# Minibinder swaps against a response regulator from Acetobacteraceae

The target is a response regulator from Acetobacteraceae; the sequence shown may be one domain of it.

Target: MANHGSNTGHRPLKVLVVEDELLIADYLGQVIEDAGHEVAGIAPTVAAALRILDGETVDLVSLDVKLPGGADGVDLAGMLRARGGPPFLFVTGSGDPAFRARCEATGPLAILQKPVSPSALTAVLASAARGAERQEESGPSGSPPRDACG

Starting design, a 63-residue minibinder: QKFEEIFKGYNEPKLAEGLIYLIMLFKSTESPKRRAEIAEKIKILIKFMKDNGMDEAIKEILQ

Folding the sequences together gives this model.
């Protein structure tokens, strides 16, 4: 029975929070929920994040760059790209240009500097929600515009 | 007490950072029900920080 495609213009995103400091992860989760979205899970490591991605629907990943266990958030971003995973954003305490270049090279939706304000995260969530709607309507996107991100 | 377990083993700078985030969230939130929920988390964290001798950090953050 076709109940039609979408019943609203905005659907809640399921957001995975990858963050090993659970007090910060709890904060990010509260901002996500206050913005009308859902927390798919909180993962303190790359391994935990991959387990959640394998078992849950995830529309967006929030990546802290510094994570325990050897692999960092940039490594996970690379894995997401390689497996065709959901889009992602970075949350970082570092302003180092070389570090920022590593993050940018993975093609994130945004790189947010700690402390992350509720309004900054909410704006990225709104942008991601608009991107998710376009994926449902048009299928796989073509090449990105002539944005030669390095 | 699930929330209290979140900050087991945190050092003083990390606890202070968490408090700053919760206050920032409280200030940005309009719903009275949500504000009360956030305030409860703030109270729990402040109690833990006081129990660990962090009164000066709390004063600096709350001023």
């Amino acid at each position: 029975m076709a109940n039609h495609g979408s019943n609203t213009g905005h659907r809640p995103l399921k957001v995975l929070v990858v963050e090993d400091e659970l007090l910060i992860a709890d904060y990010l989760g509260q901002v996500i929920e206050d913005a009308g979205h859902e927390v798919a899970g909180i993962a303190p490591t790359v391994a935990a994040a991959l387990r959640i991605l394998d078992g849950e629907t995830v529309d967006l990943v929030s990546l802290d760059v510094k994570l325990p266990g050897g692999a960092d958030g940039v490594d996970l971003a690379g894995m997401l790209r390689a497996r065709g995973g959901p889009p992602f954003l970075f949350v970082t305490g570092s302003g180092d240009p070389a570090f920022r270049a590593r993050c940018e090279a993975t093609g994130p939706l945004a790189i947010l500097q700690k402390p992350v304000s509720p309004s900054a995260l909410t704006a990225v969530l709104a942008s991601a929600a608009r991107g998710a709607e376009r994926q449902e309507e048009s299928g796989p996107s073509g090449s990105p515009p002539r944005d030669a991100c390095g | 007490q699930k929330f209290e377990e979140i900050f087991k083993g945190y050092n003083e700078p990390k606890l202070a950072e968490g408090l700053i985030y919760l206050i920032m969230l409280f200030k940005s939130t309009e719903s009275p029900k949500r504000r009360a929920e956030i305030a409860e988390k703030i109270k729990i964290l402040i109690k833990f920080m006081k129990d660990n001798g962090m009164d000066e950090a709390i004063k600096e953050i709350l001023q």

Structures and binding effects alike are computed here; none has been measured in an experiment.

## Helices 1 to 3 around the target's Asp26 and Gln30

Trial 1 places phenylalanine in place of Leu22 on the binder's helix 2 and lysine in place of Arg34 on helix 3. Predicted binding is reduced, so the starting design remains the template. Leu22 only grazes the target's Gln30, whereas Phe22 reaches Leu23, Asp26 and Tyr27. Arg34 hydrogen-bonds to the target's Gln30 and forms a salt bridge with its Asp34; Lys34 keeps only the salt bridge. The contacts don't settle which swap is costly.

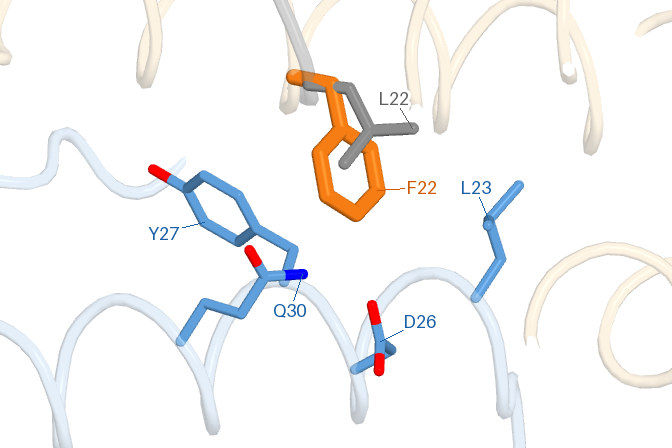
Phenylalanine in place of the binder's Leu22, near the target's Leu23, Asp26, Tyr27 and Gln30; old side chain gray, new one orange, target residues blue. Dashes in these pictures mark polar contacts in a single prediction; the text goes by what most predictions agree on, which may be fewer bonds.

Trial 2 puts isoleucine in place of Phe3 on helix 1 and glutamate in place of Met24 on helix 2. The pair scores far below the template, which is kept. In the template, Phe3 rests against the target's Leu23 and Asp26, and Met24 against its Ser117 and Pro118. With both swaps, the model no longer gives a trustworthy placement. A charged side chain is probably a poor stand-in for methionine beside proline, but the trial can't separate the two changes.

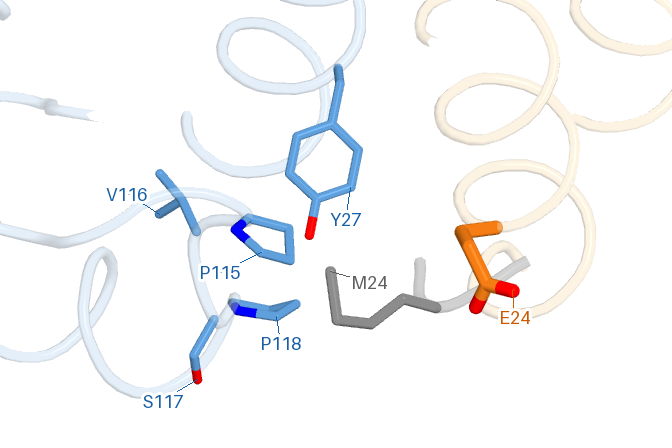
Glutamate in place of the binder's Met24, with the target's Pro115, Ser117 and Pro118 among the residues drawn.

Trial 3 has serine in place of Gly18 on helix 2 and glutamate in place of Lys41 on helix 3. By the model, this version is far less likely to bind, and the template stands. Lys41 forms a salt bridge with the target's Asp26 and lies against Gln30, while Gly18 makes only slight contact with Leu23. No reliable pose shows the new contacts. Glutamate would bring a negative charge towards Asp26, so repulsion is a plausible cause.

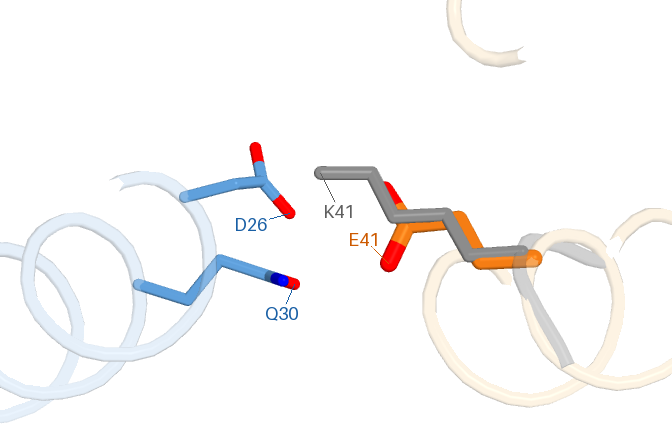
Glutamate in place of the binder's Lys41, near the target's Asp26 and Gln30, with the variant laid onto the earlier design's pose.

## The target's Glu21 edge and the middle of helix 2

Trial 4 combines valine in place of Phe3 with phenylalanine in place of Lys14 at the start of helix 2. Predicted affinity falls by a wide margin, and neither swap is carried forward. Phe3 covers the target's Leu23 and Asp26; Lys14 touches Glu21 and pairs with its charge. The variant's pose is too uncertain to read. Valine is smaller than phenylalanine, which may leave less to pack against Leu23.

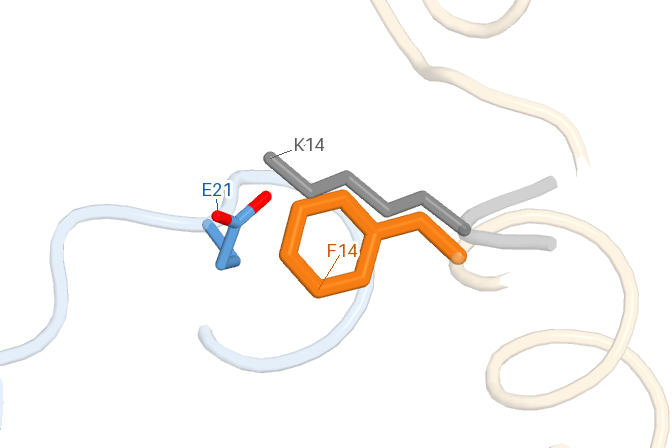
Phenylalanine in place of the binder's Lys14, near the target's Glu21.

Trial 5 makes three helix 2 swaps: histidine in place of Lys14, isoleucine in place of Gly18 and valine in place of Leu25. It comes out far behind in the prediction, leaving the template unchanged. Before the swaps, Lys14 has its salt bridge with the target's Glu21, Gly18 sits lightly by Leu23, and Leu25 packs against Tyr27 and Gln30. Afterwards, the placement is unreliable. Valine is shorter than leucine and perhaps fills the space by Tyr27 less well, though any of the three could matter.

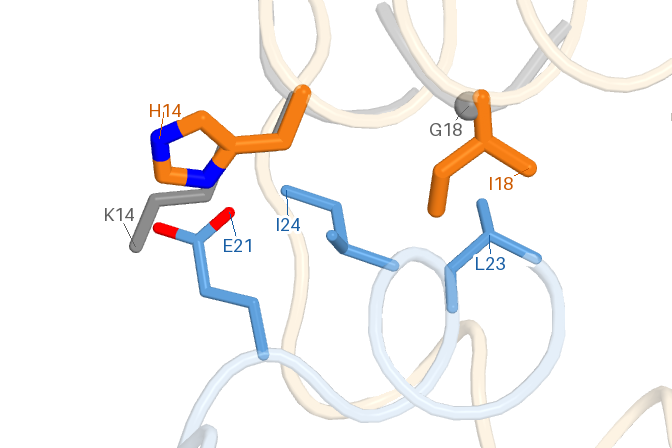
Histidine in place of Lys14 and isoleucine in place of Gly18 on the binder, near the target's Glu21, Leu23 and Ile24, with the variant laid onto the earlier design's pose.

Trial 6 brings leucine in place of Tyr10 in the loop after helix 1, glutamate in place of Leu25 and histidine in place of Arg34. Predicted binding is much reduced, and the template is retained. Tyr10 packs on the target's Glu21 and Leu23, and its side chain hydrogen-bonds to the backbone of Leu22 and Leu23. Leu25 covers Tyr27 and Gln30, and Arg34 engages Gln30 and Asp34. None of the replacements has a dependable pose. A charge where Leu25 makes greasy contact is a likely liability, but it isn't isolated.

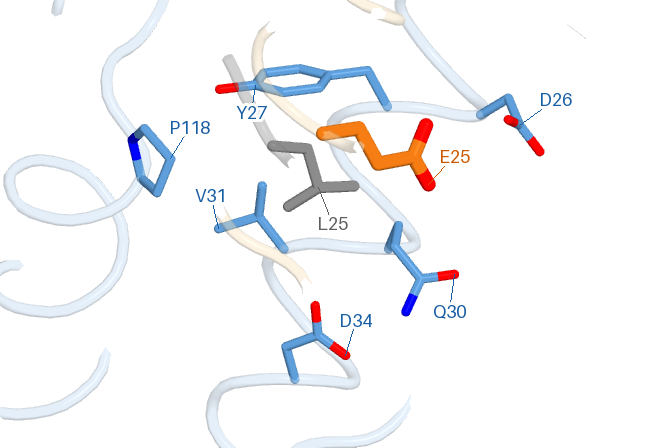
Glutamate in place of the binder's Leu25, with the target's Tyr27, Gln30, Val31 and Pro118 among the residues drawn.

## Helix 1 against the target's Leu22, Leu23 and Asp26

Trial 7 puts lysine in place of Ile6 on helix 1, glutamate in place of Tyr10 and phenylalanine in place of Leu22. Predicted binding is improved, and all three swaps pass into the template. Ile6 packs on the target's Leu22, Leu23 and Asp26; Lys6 still touches Leu22 and Asp26 and adds a salt bridge with Asp26. Phe22 packs on Leu23, Asp26 and Tyr27, as in trial 1. Glu10, however, gives up tyrosine's hydrogen bonds and most of its contact. The new charge pairing at Asp26 may help, though the three swaps arrive together.

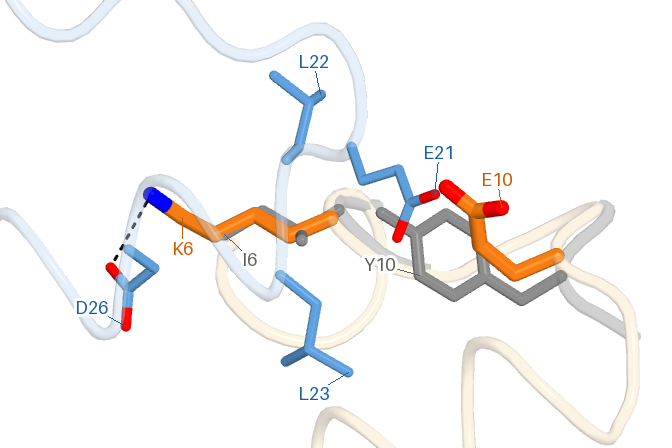
Lysine in place of Ile6 and glutamate in place of Tyr10 on the binder, near the target's Glu21, Leu22, Leu23 and Asp26.

Trial 8 tests tryptophan in place of Phe7 on helix 1 and phenylalanine in place of Leu45 on helix 3. The result scores far below the template, which stays as it is. Both original side chains pack on the target's Leu23, and the model can't place the altered binder with confidence. Both replacements are larger, so crowding around Leu23 is possible.

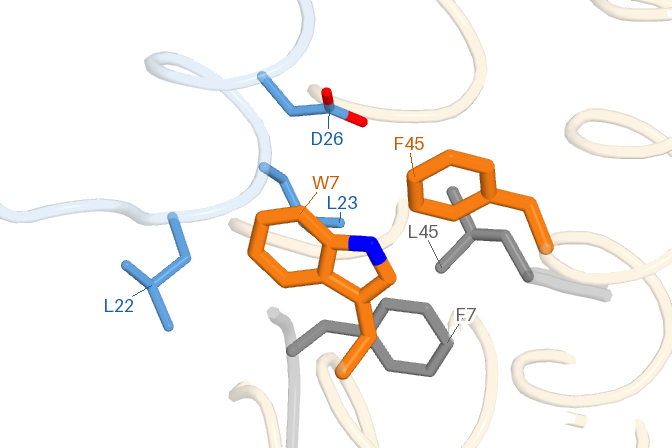
Tryptophan in place of Phe7 and phenylalanine in place of Leu45 on the binder, near the target's Leu22, Leu23 and Asp26.

Trial 9 swaps in alanine in place of Glu4 and asparagine in place of Phe7, both on helix 1. It is less likely to bind, by the model, and the template holds. Position 4 has no lasting contact with the target before or after. Phe7 packs on the target's Leu23; Asn7 doesn't. Phe3 also loses its contact with Leu23, and Lys6 its packing on Leu22 and Asp26. Polar asparagine is probably a weak substitute for phenylalanine beside leucine.

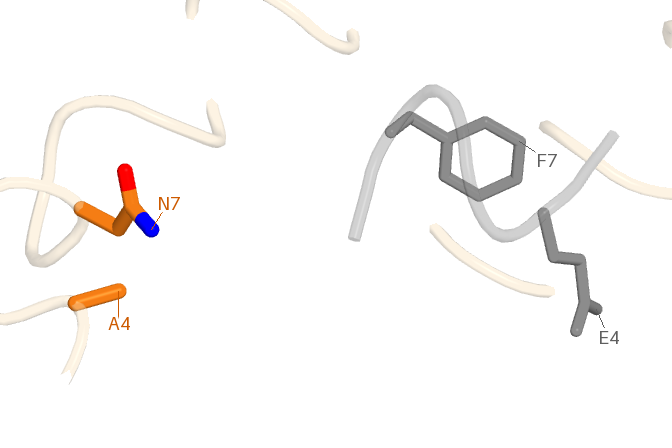
Asparagine in place of Phe7 and alanine in place of Glu4 on the binder, with the old binder laid onto the new pose and no target residue close enough to be drawn.

## Helix 3 and position 21 of helix 2

Trial 10 introduces isoleucine in place of Met24, tyrosine in place of Arg34 and tyrosine in place of Glu37. Predicted affinity drops steeply, and the template keeps its original residues. The binder shifts on the target. Tyr34 gains packing on Val31, Asp34 and Pro118, while Tyr37 gains hydrogen bonds to Asp26 and packing on Tyr27 and Gln30. Ile24 keeps Pro115 but loses Ser117. Elsewhere, Lys6 loses its contacts with Leu22 and Asp26, including the salt bridge. That lost charge pairing may outweigh the gains.

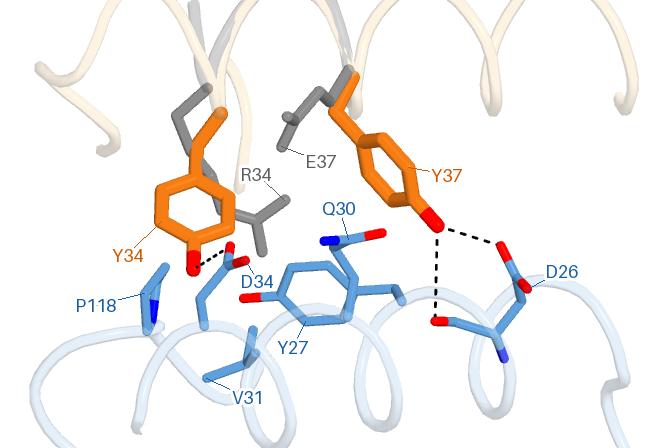
Tyrosine in place of Arg34 and of Glu37 on the binder, with the target's Asp26, Gln30, Val31 and Asp34 among the residues drawn and the old binder laid onto the new pose.

Trial 11 sets tryptophan in place of Glu10, phenylalanine in place of Tyr21 and leucine in place of Lys41. In the prediction it comes out far behind, so the template doesn't change. Tyr21 packs on the target's Ile24, Tyr27, Pro115 and Val116, and its side chain hydrogen-bonds to Val116's backbone. Glu10 has little contact; Lys41 has a salt bridge with Asp26. The new pose can't be trusted. Uncharged leucine cannot keep that salt bridge, a possible contributor among three changes.

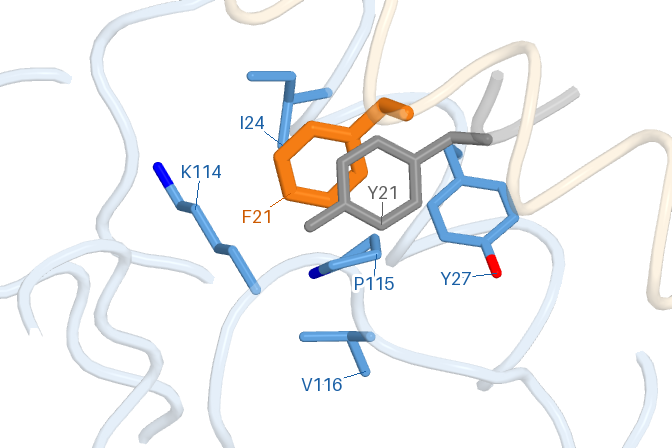
Phenylalanine in place of the binder's Tyr21, with the target's Ile24, Tyr27, Pro115 and Val116 among the residues drawn.

Trial 12 pairs aspartate in place of Glu37 with tyrosine in place of Leu45, both on helix 3. The model rates binding as far less likely, and the template persists. Glu37 has no lasting contact with the target at this stage, while Leu45 packs on its Leu23. No firm pose emerges for the variant. Tyrosine is bulkier and more polar than leucine, which may suit this contact poorly.

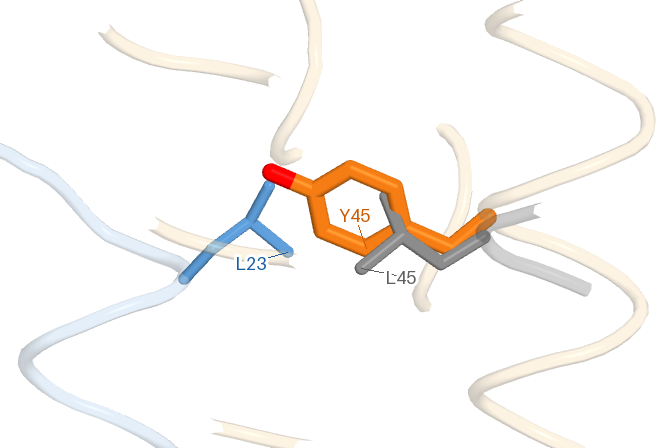
Tyrosine in place of the binder's Leu45, near the target's Leu23.

Trial 13 has aspartate in place of Leu15, glutamate in place of Phe22 and leucine in place of Lys41. Predicted binding is sharply reduced, and the template is left alone. Leu15 contributes little, but Phe22 packs on the target's Leu23, Asp26 and Tyr27, and Lys41 pairs with Asp26. The altered interface isn't modelled reliably. Glutamate at position 22 would put like charge near Asp26, a probable penalty.

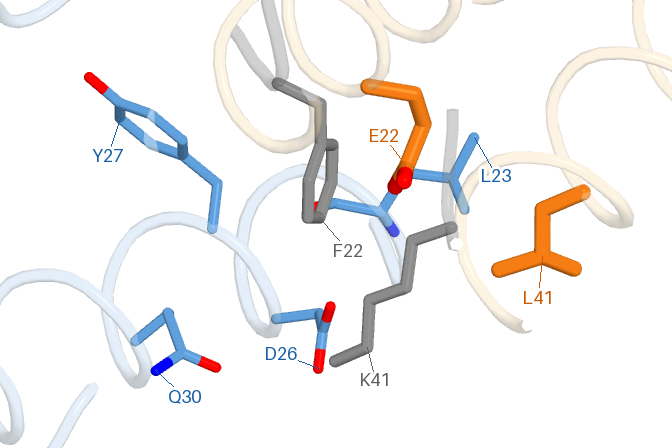
Glutamate in place of Phe22 and leucine in place of Lys41 on the binder, near the target's Leu23, Asp26, Tyr27 and Gln30.

## From the target's Pro115 to its Asp34

Trial 14 puts leucine in place of Tyr21 and histidine in place of Arg34. It scores far above the template, and both swaps are carried forward. Leu21 keeps the contacts with the target's Tyr27 and Pro115 but drops Ile24, Val116 and the hydrogen bond. His34 exchanges arginine's salt bridge with Asp34 for a hydrogen bond and loses Gln30. Leu25 now also reaches Val31 and Pro118, and Thr29 touches Asp34. These added contacts may help, but they don't fully explain so large a gain.

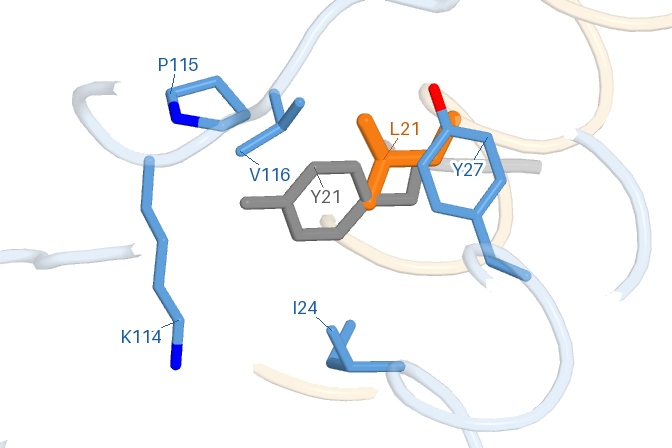
Leucine in place of the binder's Tyr21, with the target's Ile24, Tyr27, Pro115 and Val116 among the residues drawn.

Trial 15 combines asparagine in place of Phe7 with lysine in place of His34. Predicted affinity falls far below the template's, and neither swap is kept. Lys34 forms a salt bridge with the target's Asp34, but Asn7 has no lasting contact. Phe3 loses Leu23 and Asp26, and Lys6 loses Leu22. New contacts by Lys14, Glu17 and Ile20 don't make up for this. As in trial 9, losing the greasy side chain at position 7 is a likely part of the cost.

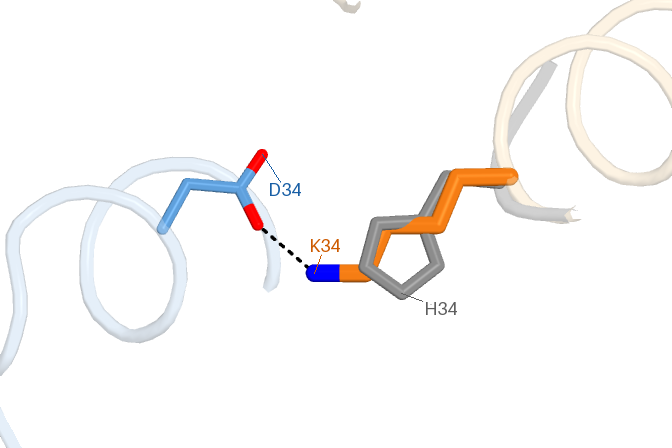
Lysine in place of the binder's His34, near the target's Asp34, with the old binder laid onto the new pose.

Trial 16 makes three helix 2 swaps: arginine in place of Ile20, tyrosine in place of Leu21 and phenylalanine in place of Leu25. Predicted binding is essentially unchanged, and the template stays. Position 20 has no steady contact either way. Tyr21 regains the target's Ile24 and Val116, including the hydrogen bond, while Phe25 trades Pro118 for Asp34. Lys14 loses its salt bridge with Glu21, so gains and losses may roughly cancel.

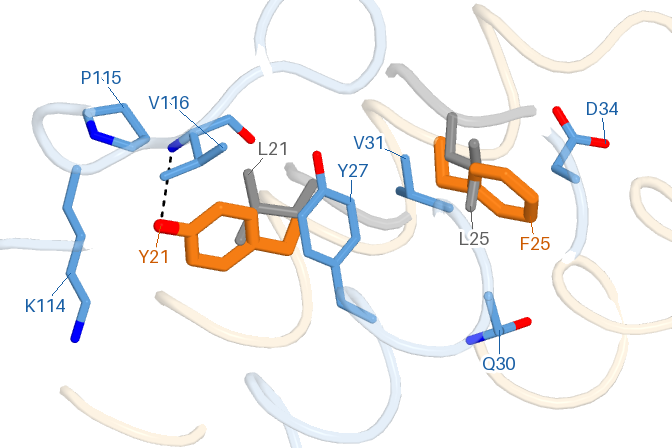
Phenylalanine in place of Leu25 and tyrosine in place of Leu21 on the binder, with the target's Tyr27, Asp34, Pro115 and Val116 among the residues drawn.

Trial 17 joins glutamine in place of Lys14 to phenylalanine in place of Leu25. The model puts it about level with the template, which is not replaced. Gln14 still packs on the target's Glu21 without the salt bridge. Phe25 again holds Tyr27, Gln30 and Val31 and exchanges Pro118 for Asp34. Leucine and phenylalanine are both greasy, which may be why position 25 accepts either.

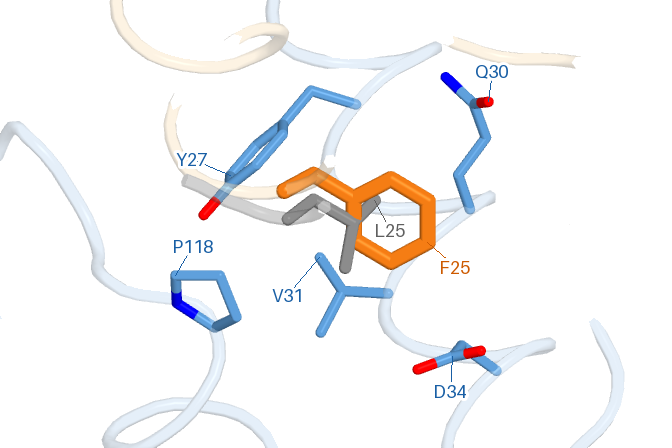
Phenylalanine in place of the binder's Leu25, with the target's Tyr27, Val31, Asp34 and Pro118 among the residues drawn.

## The best design overall

The design from trial 14 is the best overall, predicted to bind far better than the start. It carries Lys6, Glu10, Leu21, Phe22 and His34.

Final design: QKFEEKFKGENEPKLAEGLILFIMLFKSTESPKHRAEIAEKIKILIKFMKDNGMDEAIKEILQ

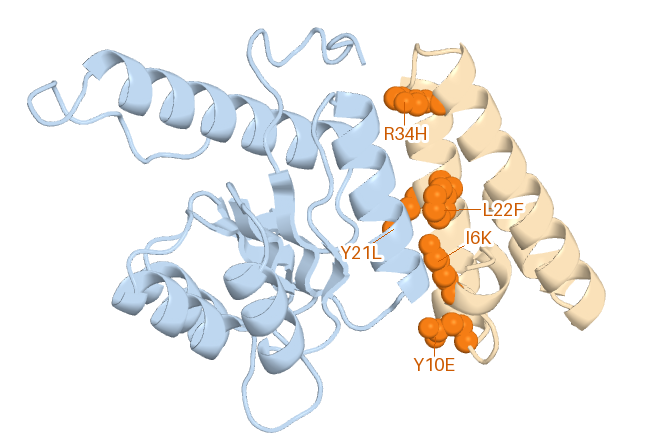
The whole final complex, with the target pale blue, the binder pale orange and the side chains that differ from the start shown as orange spheres.

## What this target wants from a binder

The predictions favor a greasy face on helix 1 and helix 3 for the target's Leu23. Phe3 and Phe7 sit there in the final design, and every replacement tried at either position scores lower, always alongside another swap. Leu45 is also best left alone, on similarly mixed evidence.

Around the target's Asp26, positive charge is favored: Lys6 and Lys41 both pair with it. Acidic residues at positions 22 and 41 appear only in variants that score far lower, so negative charge is best avoided here.

Along helix 2, the model favors greasy side chains towards Tyr27, Pro115 and Pro118. Phe22 appears in both improved designs, though also in the weaker trial 1. Position 21 seems to accept leucine or tyrosine, and position 25 leucine or phenylalanine; valine and glutamate at 25 occur only in much weaker combinations. Met24 is worth keeping.

The salt bridge from Lys14 to Glu21 looks dispensable, since glutamine does about as well alongside Phe25. Near Asp34, histidine belongs to the best design, while lysine scores lower in both its trials. Neither residue is tested alone, so that preference remains tentative.